Biochemist: The target is a putative thioredoxin from Segatella buccae: MTGKWILGLAALSLVCTTACSRKGTTAGPQGGDTATSVADTATAAAPDTASGHVTELSTALFKQRVNDYESHPGKWVFKGDKPAVIDFYATWCKPCMMLAPVVESIAAEYGDKVDFYKVDIDREPELARIFKIDAIPLLLFVPKNGEPRPYTGGQDRASVVKMLKSVM

The starting binder is a nanobody, numbered sequentially along its chain: QVQLVESGGALVQPGGSLRLSCAASGFTVSLYSIRWYRQAPGKEREWVAGMGLIAFVTSYEDSVKGRFTISRDDARNTVYLQMNSLKPEDTAVYYCNVGDKTDYWGQGTQVTVSS

Predicted structure:
């Protein structure tokens, strides 16, 4: 059973200044997206890249790199050597998709000092349950020492970097 | 015969509430992520809310957060959008969309918020 944490995912004031406008694209019978149309190295290059990039986590890889919550129930035991940022997202979440390039940009600058991860909550439902994630996007800032800090505040680069520096 | 039918749009006064329905037939709605979009006259269709395969994980566009709630009734194969504290800027045609593909749309339902 999960621990008694702590990851109060509740509701800090979310200030998302997203002006998401979508072009009038109508879903038609023009499907036919091929895997090749996104043939940019989504494959074997998915090995663990620590620097400058955001690494996708499965539940298994999360336990290996971040926290094995089964080994220490109710207790946060961070396994990383550097602070980390974890971006919890889903592909249907428009604000998540707008945040992703911001996090990639930050990861390119700070990747030598901070590990950057992302988790698709539809593919990793166990992680969503363990961390009681009920609203996305959610960034989890993980200091090297101490407990992780959920963040739902401003998603512009400056706001995210400010939080990042607080755990560095 | 895959079909999505939106309903429940109406004319309401500012501050009012509506519940939109999206009835699905020909497939099981709980197997897909679910989204609501809206399109005001002369504007592009914009994303309003989404719900993942885990029914308690949701996300909302900022201007509707705290006022709108997406939900699903699996027994009726129907998706809902509860809209409270409606404002004139919520006036639009509302569409539901299910799946991670863009090929399931209905005709939409008109919501008009006017005093």
């Amino acid at each position: 059973m999960t621990g008694k944490w702590i990851l109060g995912l509740a509701a800090l004031s979310l200030v998302c200044t997203t002006a998401c406008s979508r072009k009038g694209t109508t879903a038609g019978p023009q499907g036919g997206d091929t895997a090749t149309s996104v043939a940019d190295t989504a494959t074997a290059a998915a090995p663990d890249t620590a620097s400058g990039h955001v690494t996708e986590l499965s539940t298994a890889l999360f336990k290996q790199r971040v926290n094995d919550y089964e080994s220490h129930p109710g207790k946060w035991v961070f396994k990383g050597d550097k602070p980390a940022v974890i971006d919890f997202y889903a592909t249907w979440c428009k604000p998540c998709m707008m945040l992703a390039p911001v996090v990639e940009s930050i990861a390119a600058e700070y990747g030598d000092k901070v590990d950057f991860y992302k988790v698709d909550i539809d593919r990793e439902p166990e992680l969503a349950r363990i961390f009681k994630i009920d609203a996305i996007p959610l960034l989890l800032f993980v200091p090297k020492n101490g407990e992780p800090r959920p963040y739902t505040g401003g998603q512009d680069r400056a706001s995210v970097v400010k939080m990042l520096k607080s755990v560095m | 015969q895959v079909q999505l039918v939106e309903s429940g749009g109406a004319l309401v006064q500012p501050g009012g509430s509506l519940r939109l329905s999206c009835a699905a037939s020909g497939f099981t709605v709980s197997l897909y992520s679910i989204r609501w979009y809206r399109q005001a006259p002369g504007k592009e269709r914009e994303w309003v809310a989404g719900m993942g395969l885990i029914a308690f994980v949701t996300s909302y566009e900022d201007s509707v957060k705290g006022r709108f709630t997406i939900s699903r009734d699996d027994a009726r194969n129907t998706v809902y959008l509860q809209m409270n504290s409606l404002k004139p800027e919520d006036t639009a045609v509302y569409y539901c969309n299910v799946g991670d593909k863009t090929d399931y749309w209905g005709q939409g339902t008109q919501v008009t918020v006017s005093s």

Where do they meet?

Structural biologist: The nanobody covers the target's Trp92 to Pro95 and the neighboring stretches around Asp122 and Ile136. Its CDR2 supplies most contacts, joined by CDR1 and framework Trp47, which hydrogen-bonds to the target's Trp92 backbone and rests against Lys94 and Pro95. All structures and binding outcomes here are predictions, with no measurements behind them. We compare each design with the template, the best design so far.

Biochemist: What does R35P+L53M+S59T do?

Structural biologist: It ranks far lower. In the template, CDR1 Arg35 lies against the target's Trp92, CDR2 Leu53 contacts Asp122, and Ser59 nestles among Trp92, Cys93 and Ile136. The variant has no reliable binding arrangement, and no individual substitution can be blamed.

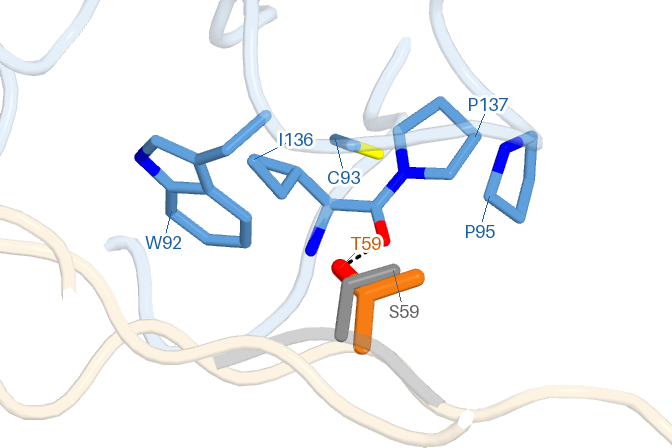
S59T beside the target's Trp92, Cys93 and Ile136, with the old side chain gray, the new one orange and target residues blue. Only one of the repeated predictions is pictured each time, with dashes for its possible hydrogen bonds; the text counts only contacts that most of the models share.

Biochemist: And G50R, in CDR2?

Structural biologist: Predicted binding is much weaker. Gly50 only grazes the target's Trp92, and with arginine the complex becomes uncertain. Glycine has no side chain, so a long, charged one probably finds no room.

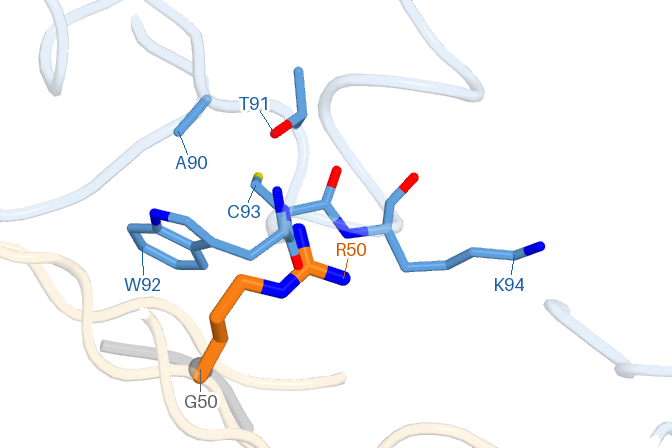
G50R overlaid on the template's pose, near the target's Trp92 and Cys93.

Biochemist: How does V57R fare?

Structural biologist: It is expected to reduce affinity sharply. Val57 in CDR2 sits against the target's Trp92, Ile121 and Ile136, whereas the arginine design cannot be placed with confidence. That hydrophobic patch likely suits neither the extra length nor the charge.

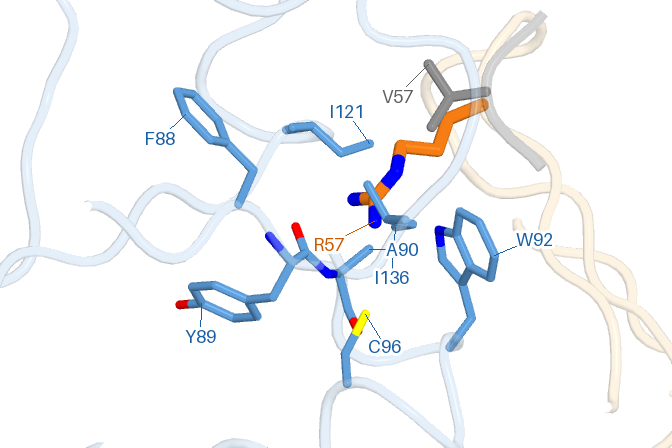
V57R overlaid on the template's pose, among the target's Trp92, Ile121 and Ile136.

Biochemist: What about S33K+V57L+D103N?

Structural biologist: This design ranks much lower, with no dependable docking. Ser33 in CDR1 and Val57 both touch the target's Trp92 in the template, while CDR3 Asp103 makes no lasting contact. Enlarging both contact residues may crowd the tryptophan, but their effects cannot be separated.

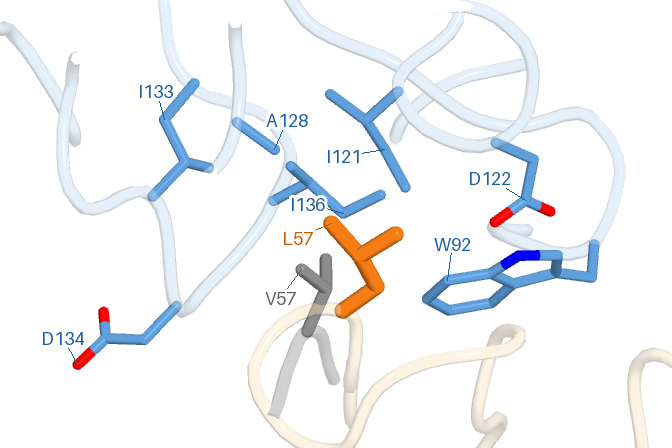
V57L overlaid on the template's pose, near the target's Trp92, Ile121 and Ile136.

Biochemist: What happens with T58S?

Structural biologist: It is predicted to weaken binding. Like threonine, serine at this CDR2 position forms backbone-to-backbone hydrogen bonds with the target's Asp134 and Ile136. But the nanobody shifts: Val57 gains contact with the target's Ala135, while Leu53 loses its hydrogen bond and packing with Asp122. Threonine's branched side chain may help hold the strand in position.

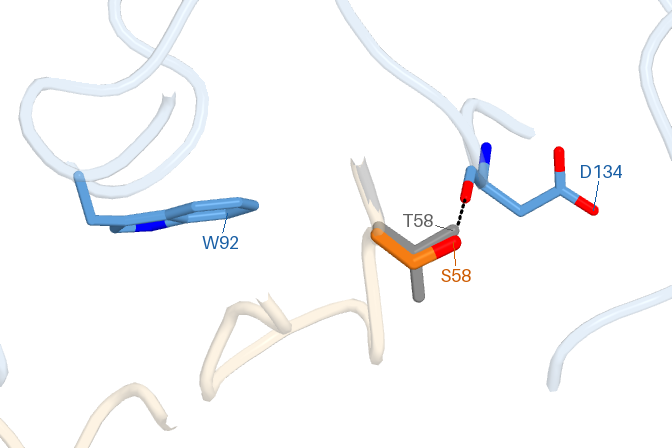
T58S near the target's Trp92 and Asp134, with the template overlaid on the new pose.

Biochemist: And G52N+F56A+D103S?

Structural biologist: Predicted binding is far weaker, and the binding mode is unresolved. In the template's CDR2, Gly52 brushes the target's Trp92 and Asp122, and Phe56 leans on Asp134; the binder's Asp103 has no stable partner. Added bulk at 52 or the missing ring at 56 could each matter.

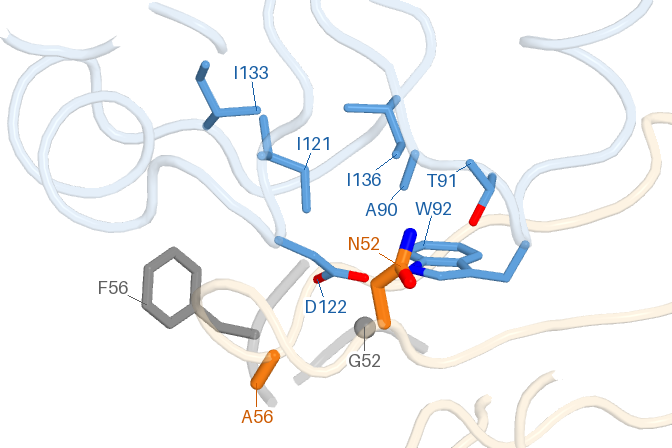
G52N and F56A overlaid on the template's pose, near the target's Trp92, Asp122 and Ile133.

Biochemist: Where does S33F+I54L+D103P rank?

Structural biologist: Much lower, without a trustworthy complex. It puts a large ring where Ser33 meets the target's Trp92, reshapes CDR2 Ile54 where it touches Pro125, and constrains the CDR3 backbone. Any of these could be responsible.

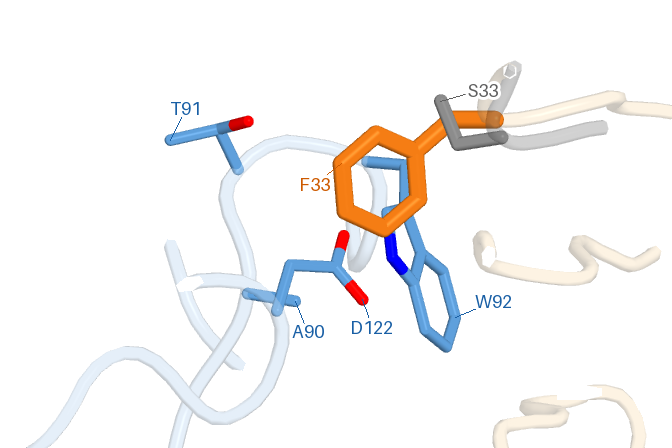
S33F overlaid on the template's pose, near the target's Trp92 and Asp122.

Biochemist: What does T102G do in CDR3?

Structural biologist: It is expected to enhance affinity, and this design becomes the template. Neither threonine nor glycine here keeps contact with the target, so the contacts offer no explanation. The nanobody shifts, and glycine's backbone freedom might let the loop settle more comfortably.

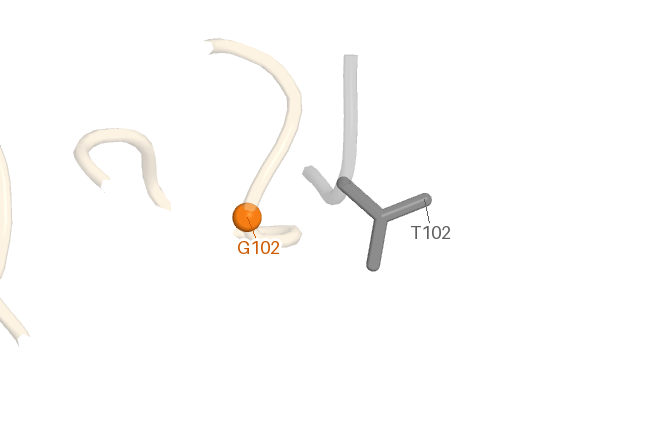
T102G, with the earlier binder overlaid on the new pose and no target residue close enough to show.

Biochemist: With Gly102 in place, how does V57M fare?

Structural biologist: It ranks far lower. Val57 now rests on the target's Ile121 and Ile136, and methionine leaves the docking uncertain. Since methionine is also hydrophobic, size and shape seem to matter here as well as polarity.

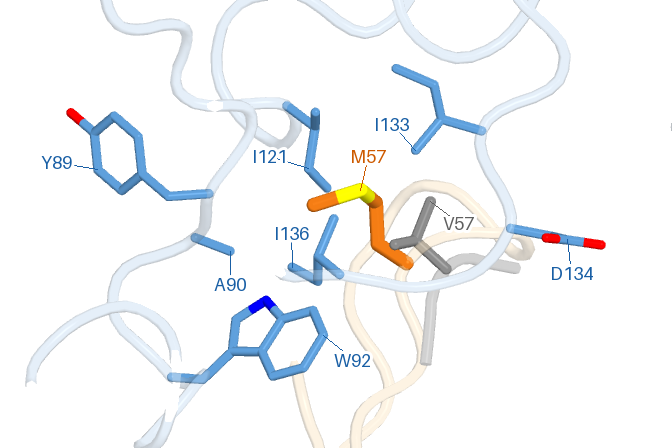
V57M overlaid on the template's pose, near the target's Trp92, Ile121 and Ile136.

Biochemist: And L53F?

Structural biologist: That substitution is predicted to weaken binding greatly. Leu53 lies against the target's Asp122 and hydrogen-bonds to it through its own backbone. Phenylalanine loses the bond and only skims the aspartate. A bulky aromatic ring may fit poorly beside that small acidic residue.

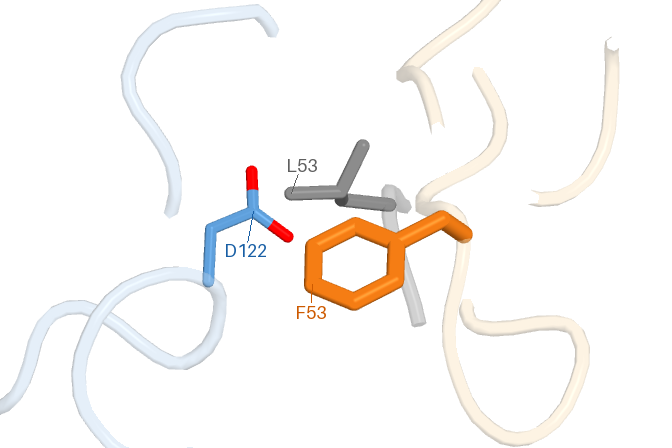
L53F beside the target's Asp122.

Biochemist: What about G52P?

Structural biologist: Predicted binding is much weaker. Gly52 lightly touches the target's Trp92 and Asp122, while proline gives no convincing complex. Its ring adds bulk and restricts the backbone, and either could disturb CDR2.

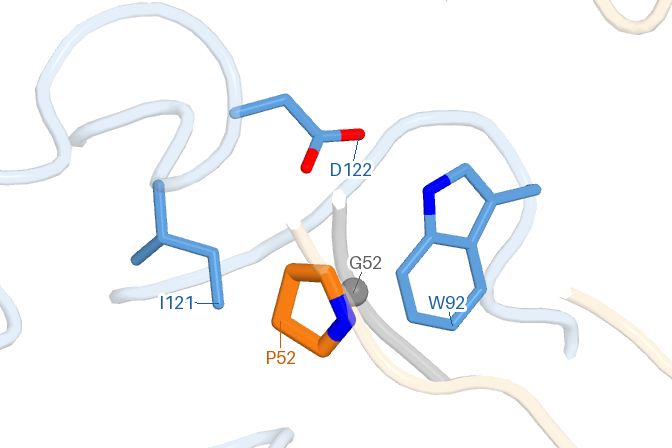
G52P near the target's Trp92, Ile121 and Asp122.

Biochemist: How does S33Y compare?

Structural biologist: It ranks far lower. Serine fits against the target's Trp92, but with tyrosine the nanobody has no well-defined placement. This substitution stands alone, so it suggests limited space at 33, consistent with the earlier designs carrying lysine or phenylalanine there.

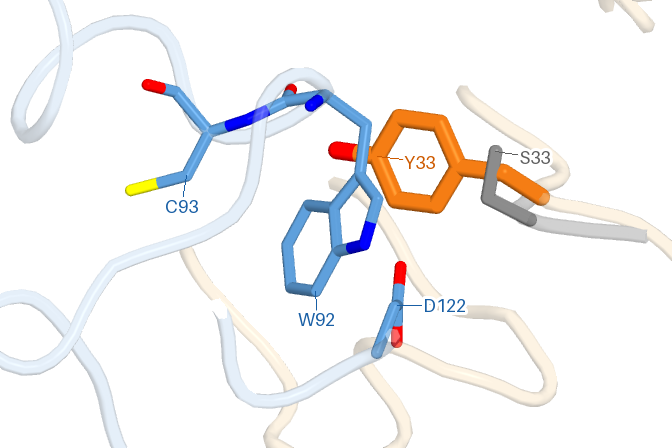
S33Y overlaid on the template's pose, near the target's Trp92, Cys93 and Asp122.

Biochemist: And I54Y+V57Y+T58V?

Structural biologist: A large reduction in affinity is expected. The template's Ile54 meets the target's Pro125, Val57 meets Ile121 and Ile136, and Thr58 pairs with the target backbone. None of these contacts can be assessed reliably in the variant. Tyrosine may overfill position 57, although the other substitutions could contribute.

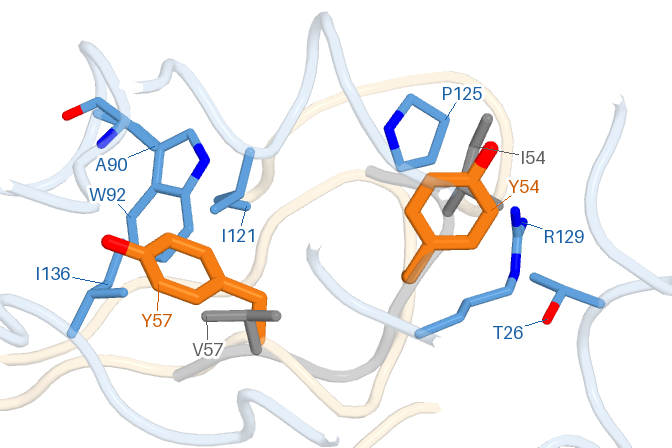
V57Y and I54Y overlaid on the template's pose, near the target's Ile121, Pro125 and Ile136.

Biochemist: What does L53P do?

Structural biologist: It ranks higher and joins Gly102 in the template. Proline has no backbone NH to donate; leucine's hydrogen bond to the target's Asp122 disappears, leaving only a glancing contact. The nanobody shifts, and its Trp47 gains packing against the target's Cys93. Phenylalanine loses the same bond with the opposite outcome, so that bond cannot decide the ranking. Compact, rigid proline may instead favor a useful CDR2 shape.

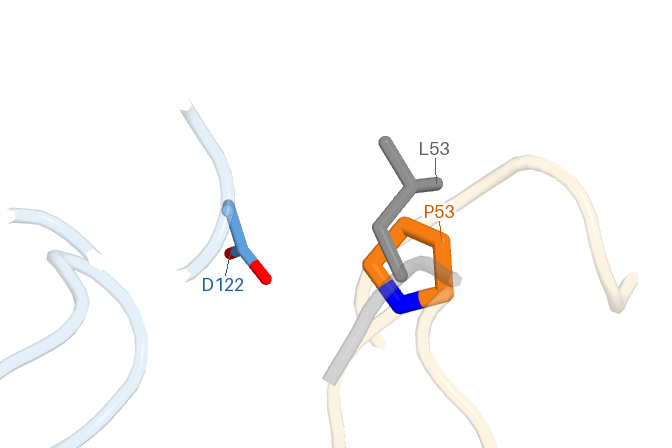
L53P beside the target's Asp122.

Biochemist: On that template, what about G52Q?

Structural biologist: It is predicted to weaken binding severely. Glycine's light contact with the target's Trp92 and Asp122 gives way to an uncertain complex. Flexible glutamine and rigid proline fare alike, suggesting that this position needs glycine's small size or its unusual backbone angles.

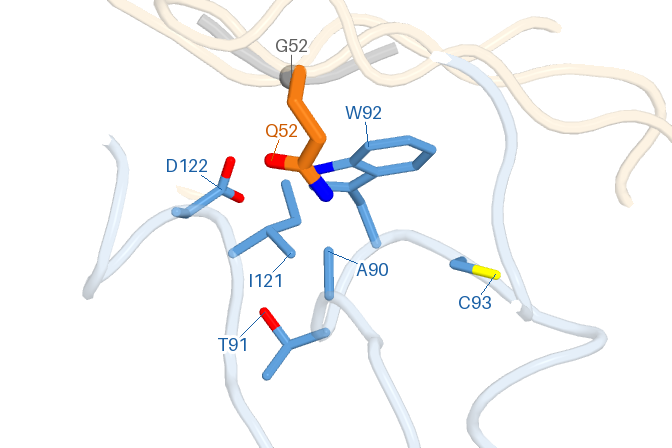
G52Q overlaid on the template's pose, near the target's Trp92, Ile121 and Asp122.

Biochemist: And S59F?

Structural biologist: The design ranks much lower. Ser59 tucks against the target's Trp92, Cys93 and Ile136 and hydrogen-bonds to the Ile136 backbone. With phenylalanine, no credible arrangement emerges. The ring lacks serine's hydroxyl and is probably too large for the niche.

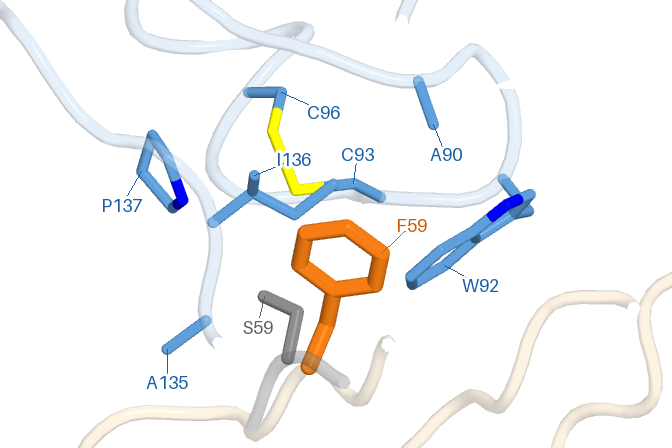
S59F overlaid on the template's pose, among the target's Trp92, Cys93 and Ile136.

Biochemist: How does R35N+F56K+S59F fare?

Structural biologist: Predicted binding is far weaker, with the docking again unsettled. Asparagine shortens the side chain through which Arg35 reaches the target's Trp92, and lysine replaces Phe56, by now only brushing Asp134. S59F alone already produces a large drop, so this says little about its companions.

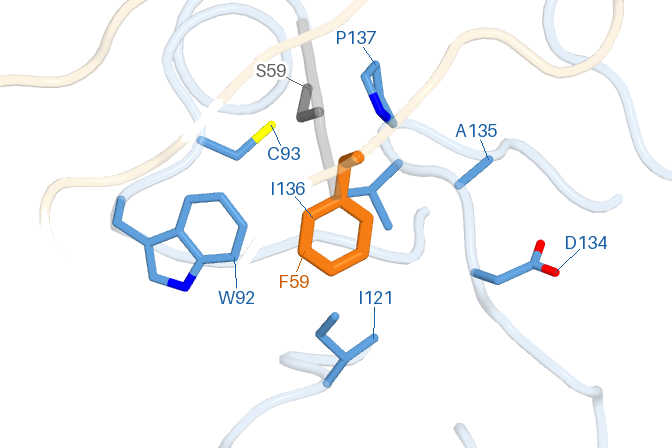
S59F near the target's Trp92, Cys93 and Ile136.

Biochemist: What about R35K+I54T+A55P?

Structural biologist: It is predicted to strengthen binding, and all three substitutions are carried forward. Lys35 keeps arginine's contact with the target's Trp92. Where Ile54 packs against the target's Ile121 and Pro125, Thr54 hydrogen-bonds to the Ile121 backbone and to Asp122, engaging the aspartate through both side chain and backbone. Position 55 in CDR2 makes no sustained contact as alanine or proline. The nanobody shifts, bringing Pro53 against Asp122. Threonine's hydroxyl plausibly suits this polar edge, and Pro55 may stiffen the loop, but no substitution can take sole credit.

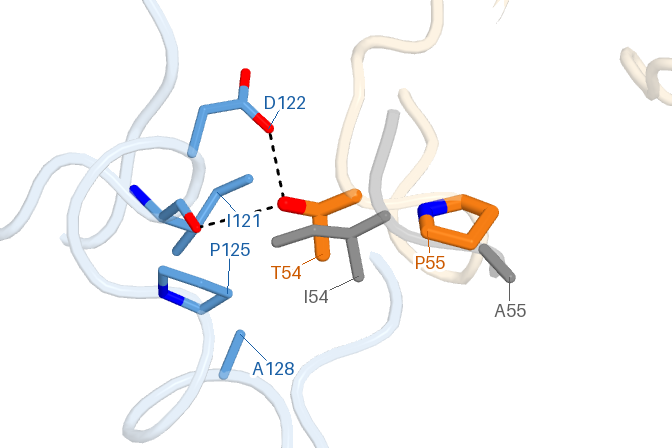
I54T and A55P near the target's Ile121, Asp122 and Pro125.

Biochemist: Which design is best overall?

Structural biologist: That one, carrying R35K+L53P+I54T+A55P+T102G. It ranks far higher than the starting nanobody, and its interface is predicted with confidence. Its sequence is: QVQLVESGGALVQPGGSLRLSCAASGFTVSLYSIKWYRQAPGKEREWVAGMGPTPFVTSYEDSVKGRFTISRDDARNTVYLQMNSLKPEDTAVYYCNVGDKGDYWGQGTQVTVSS

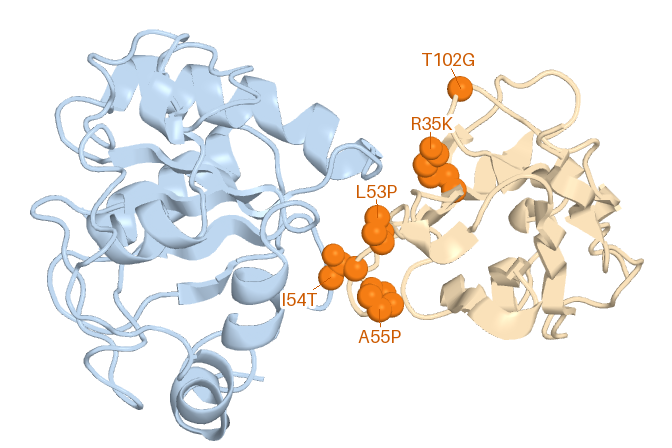
The whole final complex, with the target pale blue, the binder pale orange and side chains that differ from the start as orange spheres.

Biochemist: So what does this target want from a binder?

Structural biologist: The predictions favor a close fit around the target's Trp92 and Ile136. On the binder, that means small Ser33, glycines at 50 and 52, compact hydrophobic Val57 against the target's Ile121 and Ile136, and Ser59 with its hydrogen bond to the target backbone. Threonine is preferred to serine at 58, where the two backbones pair. The best design also keeps framework Trp47 against the target's Lys94 and Pro95, a long basic side chain at 35 against Trp92, and Phe56, now lying on Ala128 and Arg129, though no single substitution tests those positions.

Near the target's Asp122, the predictions favor proline at binder position 53 and, as part of a combination with Lys35 and Pro55, hydrogen-bonding threonine at 54. Away from the contacts, they favor glycine at 102. They chiefly argue against an aromatic ring at 53 and larger side chains at 33, 50, 52, 57 or 59, where the fit appears to leave little spare room.